Student: The target is a GRF-type domain-containing protein from Asteraceae: MYIPRICKCGLPTVLRTSWTATNPGRRFHCCSKPEQDSCGFNGFYDPPMCPRSVQIIPGLLRNINQVQEVATNNEKELQRSRIFYYSVGWCLECISC

The starting antibody Fv, numbered sequentially along each chain, is: VH: EVQLVQSGAEVKKPGSSVKVSCKASGYNFAPSEIHWVRQAPGQGLEWIGEIDTIDGIAKYNQKFKDRATLTVDKSTSTAYMELSSLRSEDTAVYYCARSDGLPPGKYLDVWGQGTLVTVSS VL: DIQMTQSPSSVSASVGDRVTITCKASQSISNELAWYQQKPGKSPKLLIYKGGNRASGVPSRFSDSGSGTDFTLTISSLQPEDFATYFCQQYFDDPLTFGGGTKVEIK

Here is the predicted structure of the unmutated complex.
């Protein structure tokens, strides 16, 4: 259960996640106002990052991106194959006429 | 409106230092990353370093490690770049730029207007 | 350091032409490449990032392709406002490095 702090503006904070190079995945208290009116950062919720986690996380995100890219390309290839089969089927129907 | 506004042009003598400011507005300054990039006249772009706006921890291009210092002031949403021991080859336009901070996303989506630093005797 | 080699260094083209700019990395950078446009006297402007994502407000005539080491920026129908210098940038590994630039001249 998240227990908010009280922001400088008087509103309760919300929980957000940092993805910066030195705090990837570390949660912090943030002003609940829209970004343009926000008081901003209100202290860390999570303890300091383990240095090894800071080193590993960018690589894991890169691996995830590569897997998503492969999946996207496979989906496009399957769609092209379906179009090819439909086109060949149309040609075969025309020949039998 | 998201903006990075830099301090004005500077003329420096060799051996001196320069400190360029970069004030952010229109977004949460922290968490984000501010990068510094320079461009010599008629030349390409060269990355100086980056700074995490939450904790002020900087990373530097090895070329500038001994002469560049990056800092932030969260209370004013301002980043600073100081370059010491200036030489004539340091004459360039110096830019600050923001990345969204989502790893591995160090693409620079908002740029300051640039600060011309001229180093001449 | 990852070297980014851009070609051509300049190109002269007419309005409506298709312009292709290439960028080659000295090692694989996956899809972690960005493209920037810079007009004379102005700061660079992000065009494309992360394998084909256009930045907000960038016209659809700008596209990219490639993965690994070889990348291409394409302007499908050159407009007068596209007169600029274009840079690629890798963000796979530190230090961040940029291509040498391609100047597009409209003629």
């Amino acid at each position: 259960m998240y227990i908010p702090r009280i922001c400088k503006c008087g509103l309760p904070t919300v929980l957000r996640t940092s993805w910066t190079a030195t705090n990837p995945g570390r949660r912090f208290h943030c002003c609940s106002k829209p970004e343009q009116d926000s008081c901003g950062f209100n202290g860390f919720y999570d303890p300091p990052m383990c240095p090894r986690s800071v080193q590993i996380i960018p690589g894991l995100l890169r691996n995830i991106n590569q897997v998503q890219e492969v999946a996207t390309n496979n989906e496009k290839e399957l769609q092209r194959s379906r179009i090819f089969y439909y086109s060949v089927g149309w040609c075969l129907e025309c020949i039998s006429c | 409106e998201v903006q990075l506004v830099q301090s004005g042009a500077e003329v420096k003598k060799p051996g001196s230092s320069v400190k360029v400011s970069c004030k952010a507005s229109g977004y949460n300054f922290a968490p984000s990353e501010i990068h510094w990039v320079r461009q010599a006249p008629g030349q390409g772009l060269e990355w100086i370093g980056e700074i995490d706006t939450i904790d002020g921890i900087a990373k530097y291009n090895q070329k500038f490690k001994d002469r560049a210092t990056l800092t932030v002031d969260k209370s004013t949403s301002t980043a600073y770049m100081e370059l010491s021991s200036l030489r004539s080859e340091d004459t360039a336009v110096y830019y600050c730029a923001r990345s969204d901070g989502l790893p591995p996303g160090k693409y620079l989506d908002v740029w300051g207007q640039g600060t011309l630093v001229t180093v001449s005797s | 350091d990852i070297q980014m080699t851009q070609s051509p260094s300049s190109v002269s083209a007419s309005v409506g032409d298709r312009v292709t700019i290439t960028c080659k990395a000295s090692q694989s950078i996956s899809n972690e490449l960005a493209w920037y446009q810079q007009k004379p006297g102005k700061s660079p402007k992000l065009l494309i990032y992360k394998g084909g994502n256009r930045a907000s407000g960038v016209p659809s005539r700008f596209s990219d392709s490639g993965s690994g080491t070889d990348f291409t920026l394409t302007i499908s129908s050159l407009q007068p406002e596209d007169f600029a210098t274009y840079f690629c940038q890798q963000y796979f590994d530190d230090p961040l490095t940029f291509g040498g630039g391609t100047k597009v001249e409209i003629k």

All structures and binding changes here are computed predictions, unconfirmed by measurement.

Does the heavy-chain replacement H:P103→A damage binding?

Tutor: It doesn't; predicted binding improves, and this becomes the reference, the design that later steps build on. In CDR-H3, proline rests against target W19 and L61 (target residues carry no prefix), whereas alanine only grazes W19. Elsewhere, contacts with A21, T22 and G40 form and those with E35 go, so removing the rigid ring may let the antibody settle differently.

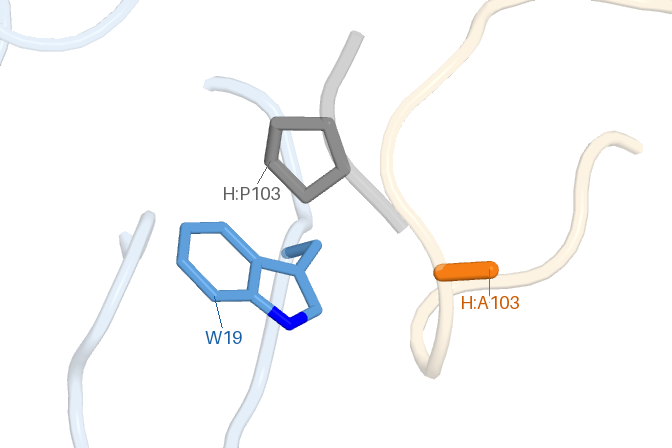
H:P103→A beside W19, with the old binder overlaid on the new pose, the old side chain gray, the new orange and the target blue. The close-ups each come from a single predicted structure, whose polar contacts are dashed; some don't hold up in repeat predictions, and the text doesn't count them.

Student: Which way, if any, does H:I54→N + L:F92→E, involving the light chain too, move binding?

Tutor: Downward, in the prediction. In CDR-H2, isoleucine touches F41 and F44, but asparagine reaches only F44. In CDR-L3, glutamate still lies against R62, but the backbone hydrogen bond goes. A polar amide probably suits the aromatic patch poorly, though either replacement could be responsible.

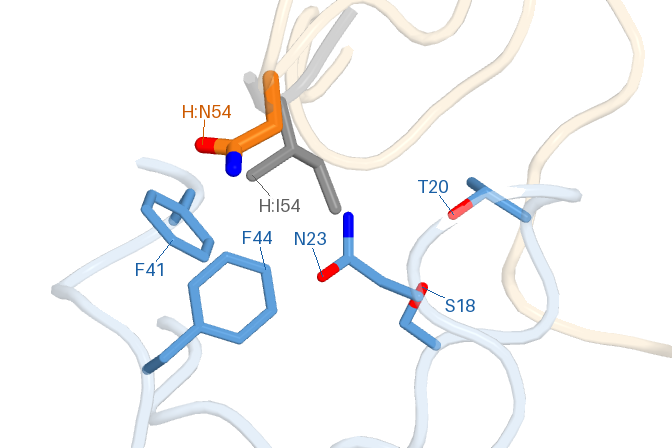
H:I54→N with target F41 and F44.

Student: Is H:L102→D tighter or looser than the reference?

Tutor: Looser, as modelled. This CDR-H3 leucine leans on R16 and F28; aspartate trades that for a salt bridge to R16. Here the charge pair apparently fails to repay the lost packing.

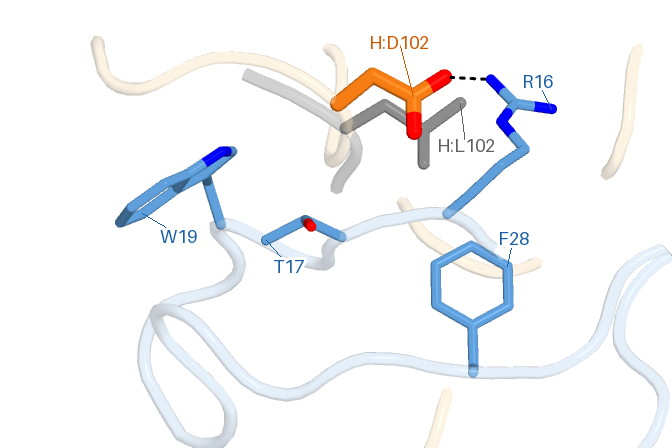
H:L102→D with target R16 and F28.

Student: Does H:I54→V + H:A103→T hurt binding?

Tutor: It doesn't; predicted binding is stable, and the reference stays. Valine keeps both F41 and F44, consistent with that patch preferring a hydrophobic partner. Threonine, like alanine, only brushes W19.

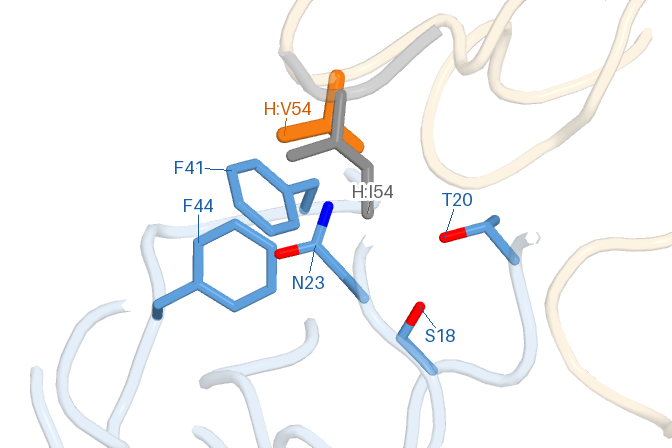
H:I54→V with target F41 and F44.

Student: Where does H:D55→H + H:P104→L + L:E32→A take binding?

Tutor: Far downward, by prediction. In the reference, H:D55 hydrogen-bonds to T22 and N23, H:P104 sits against W19 and L61, and L:E32 hydrogen-bonds to N65. The variant cannot be placed reliably, so its contacts are unknown and no single replacement can be blamed.

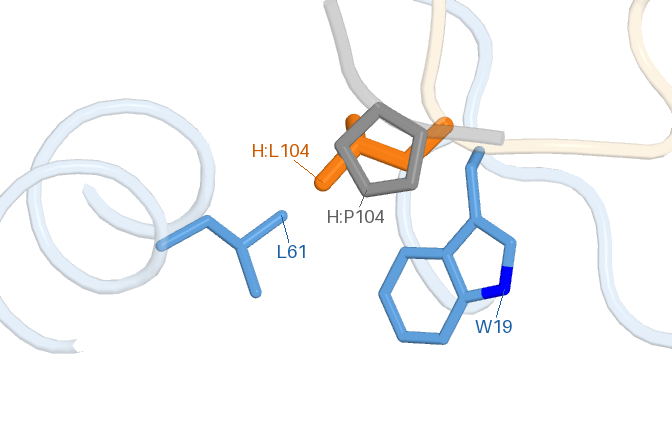
H:P104→L with target W19 and L61.

Student: Is H:N28→I + H:L102→I + H:P104→R tighter or looser?

Tutor: Neither; computed affinity roughly matches the reference, which stays. In CDR-H1, H:I28 gives up the S38 hydrogen bond and the G40 contact. H:I102 preserves the packing against R16 and F28, while H:R104 keeps W19 but loses L61. The contacts don't explain why these losses are tolerated.

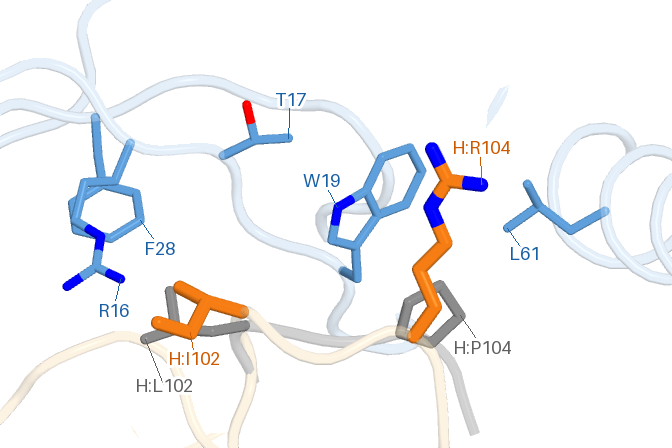
H:L102→I + H:P104→R with target R16, W19, F28 and L61.

Student: Does L:S30→H + L:K50→T damage binding?

Tutor: It does; predicted binding suffers. The CDR-L1 serine hydrogen-bonds to N65 and E69, whereas histidine merely skims R62 and Q66. In CDR-L2, threonine loses lysine's faint touch on N65. Hydrogen bonds from L:E32 and L:S67 also disappear, suggesting a poorer fit along this target helix.

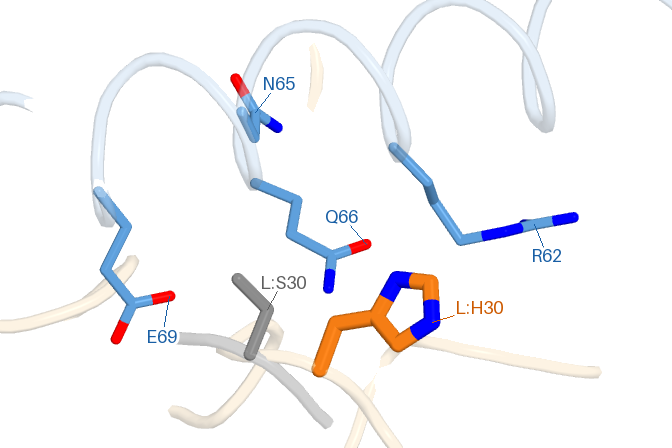
L:S30→H with target R62, N65, Q66 and E69.

Student: In what direction, if any, does H:P31→L + H:G101→R + H:L102→D move binding?

Tutor: Upward, in the prediction, and all three carry forward. In CDR-H1, proline touches only F28, while leucine also reaches C30, G40 and F41. Arginine keeps glycine's backbone hydrogen bond with W19, packs against S18, T20 and F28, and hydrogen-bonds to S18 and T20. Aspartate again pairs with R16. Since it is unfavorable alone, its companions plausibly compensate by covering F28, but their shares cannot be separated.

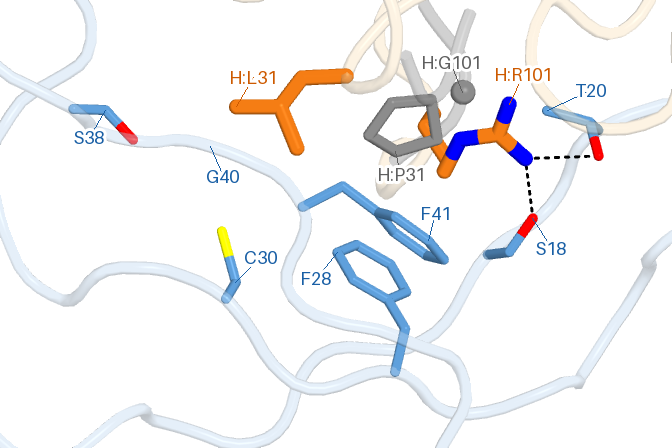
H:P31→L + H:G101→R with target S18, T20, F28, C30 and F41.

Student: Is H:A30→L a tighter or a looser binder?

Tutor: Neither; expected affinity is about level, so alanine stays. Both side chains meet F41 from CDR-H1, and the extra bulk finds no new partner.

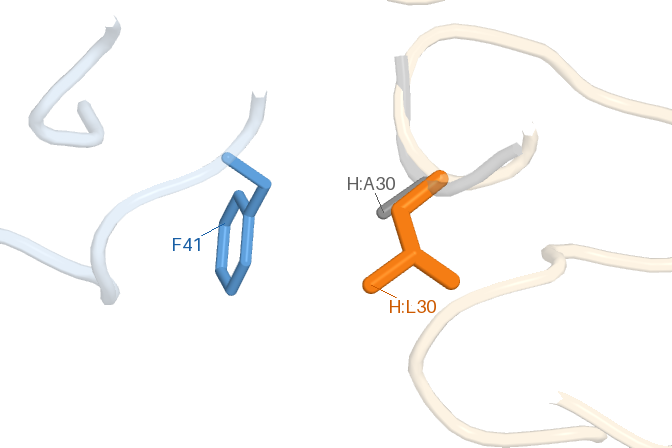
H:A30→L with target F41.

Student: Does H:D52→S harm binding?

Tutor: It does; predicted binding suffers badly. This CDR-H2 aspartate hydrogen-bonds to T20, T22 and N23 in one target loop. The serine variant has no trustworthy pose, but a shorter, neutral side chain probably cannot sustain the carboxylate's network.

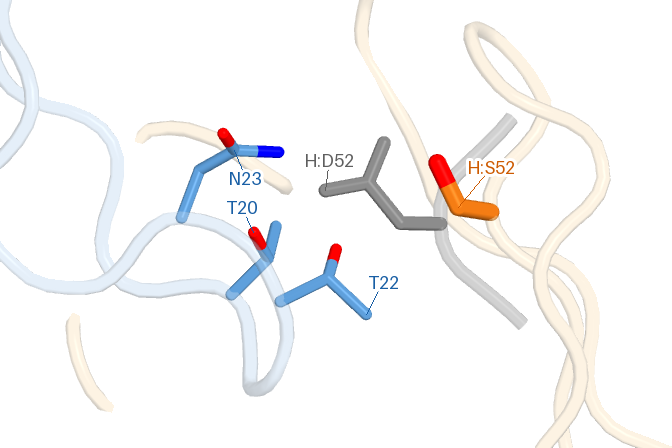
H:D52→S with target T20, T22 and N23.

Student: Which way does binding go with H:A30→L + H:A103→T?

Tutor: Upward, as computed, giving a new reference. Leucine still meets F41, threonine still hardly reaches W19, and H:N28 shifts its hydrogen bond from the backbone of C39 to that of S38. Leucine alone is neutral, so threonine seems to help in this setting, although the contacts don't show how.

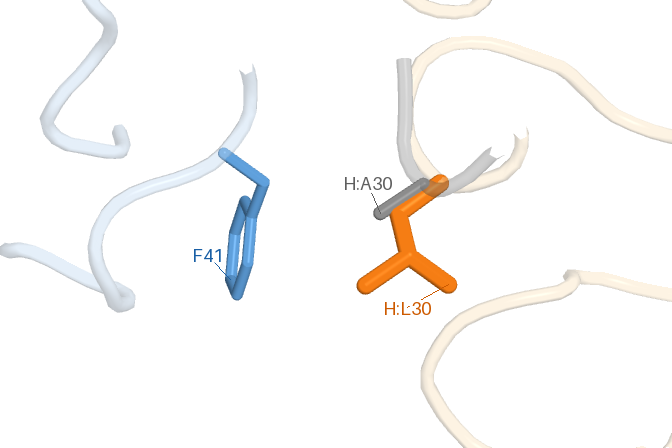
H:A30→L with target F41.

Student: Is H:R101→V + H:D102→Y tighter or looser than that reference?

Tutor: Looser, by prediction. Valine retains the W19 backbone bond and touches T20 and F28, but loses the hydrogen bonds to S18 and T20. Tyrosine exchanges the salt bridge for packing against R16 and F28. Either polar loss could matter.

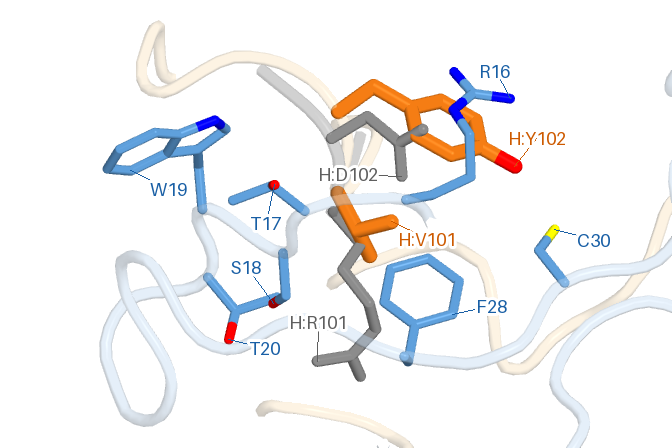
H:R101→V + H:D102→Y with target R16, S18, T20 and F28.

Student: Does H:N28→S damage binding?

Tutor: It doesn't; modelled binding holds steady, and the reference is unchanged. Asparagine bonds to the S38 backbone and touches G40, while serine only grazes that loop. These contacts appear to contribute little.

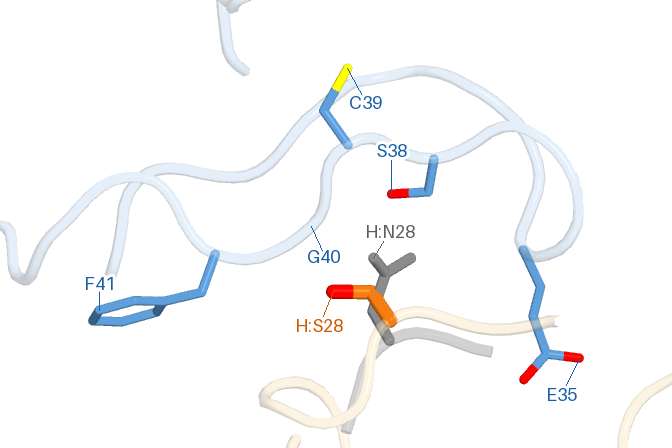
H:N28→S with target S38, C39 and G40.

Student: In what direction, if any, does H:R101→L shift binding?

Tutor: Sharply downward, in the prediction. Leucine preserves the packing against S18, T20 and F28 and the W19 backbone bond, but its side chain cannot hydrogen-bond to S18 or T20. As a lone replacement, it suggests that arginine's polar tip supplies something bulk cannot.

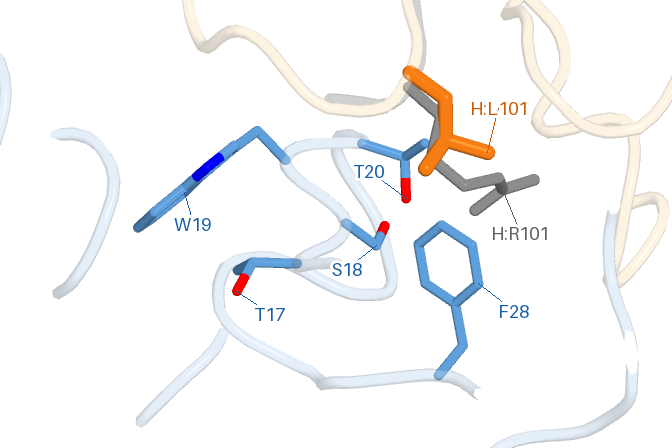
H:R101→L with target S18, W19, T20 and F28.

Student: Is H:G105→D + L:S30→A tighter or looser?

Tutor: Tighter, as modelled, and both are kept. Neither glycine nor aspartate at this CDR-H3 position makes lasting target contact. Alanine rests against N65 and E69 in place of serine's hydrogen bonds. Nearby, L:S28 gains a hydrogen bond to Q66, and L:E32 and L:D93 add packing, while L:N31 and L:F92 each lose a hydrogen bond. The light chain may sit better against the helix, but neither replacement can take sole credit.

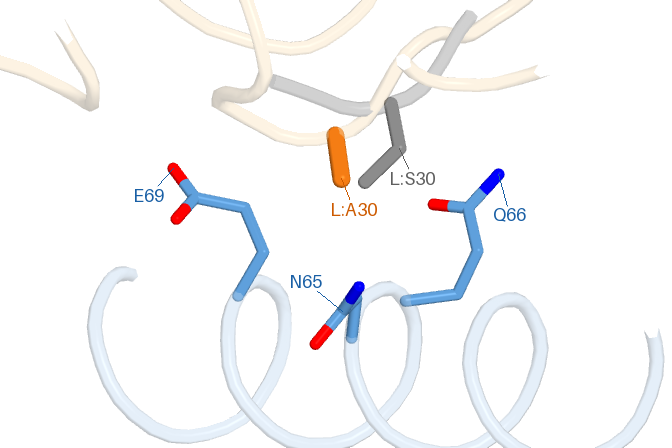
L:S30→A with target N65, Q66 and E69.

Student: Which design is best overall?

Tutor: That one, which carries H:A30→L + H:P31→L + H:G101→R + H:L102→D + H:P103→T + H:G105→D + L:S30→A. It is predicted to bind far better than the start, with a confidently modelled interface.

Its sequence is: VH: EVQLVQSGAEVKKPGSSVKVSCKASGYNFLLSEIHWVRQAPGQGLEWIGEIDTIDGIAKYNQKFKDRATLTVDKSTSTAYMELSSLRSEDTAVYYCARSDRDTPDKYLDVWGQGTLVTVSS VL: DIQMTQSPSSVSASVGDRVTITCKASQSIANELAWYQQKPGKSPKLLIYKGGNRASGVPSRFSDSGSGTDFTLTISSLQPEDFATYFCQQYFDDPLTFGGGTKVEIK

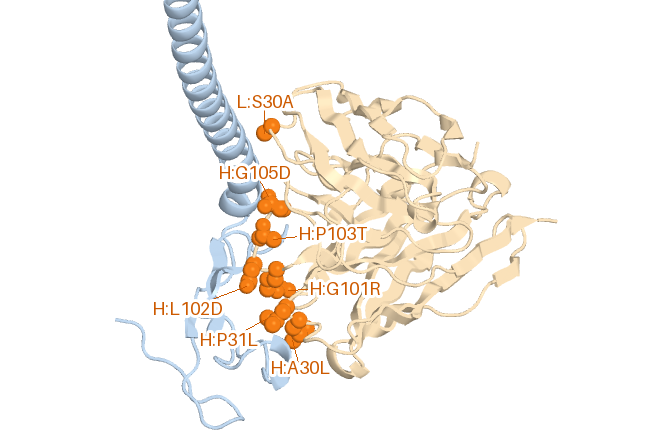
The final complex, with the target pale blue, the binder pale orange and side chains that differ from the start as orange spheres.

Student: What does this target want from a binder?

Tutor: Above all, the predictions favor hydrogen-bonding partners for the stretch from S18 to N23: aspartate at H:52 and arginine at H:101. H:D55 joins that network, though its role is never isolated. Alongside it, they favor hydrophobic side chains at H:31 and H:54 against F28, F41 and F44.

More tentatively, they favor alanine or threonine over proline at H:103, and a small residue at L:30 facing N65 and E69. Aspartate at H:102 pairs with R16, but features in improved designs only alongside H:L31 and H:R101. H:28 and H:30 tolerate some variation.

The predictions argue against serine at H:52, a purely hydrophobic side chain at H:101 and, less certainly, a polar residue at H:54 or a bulky one at L:30.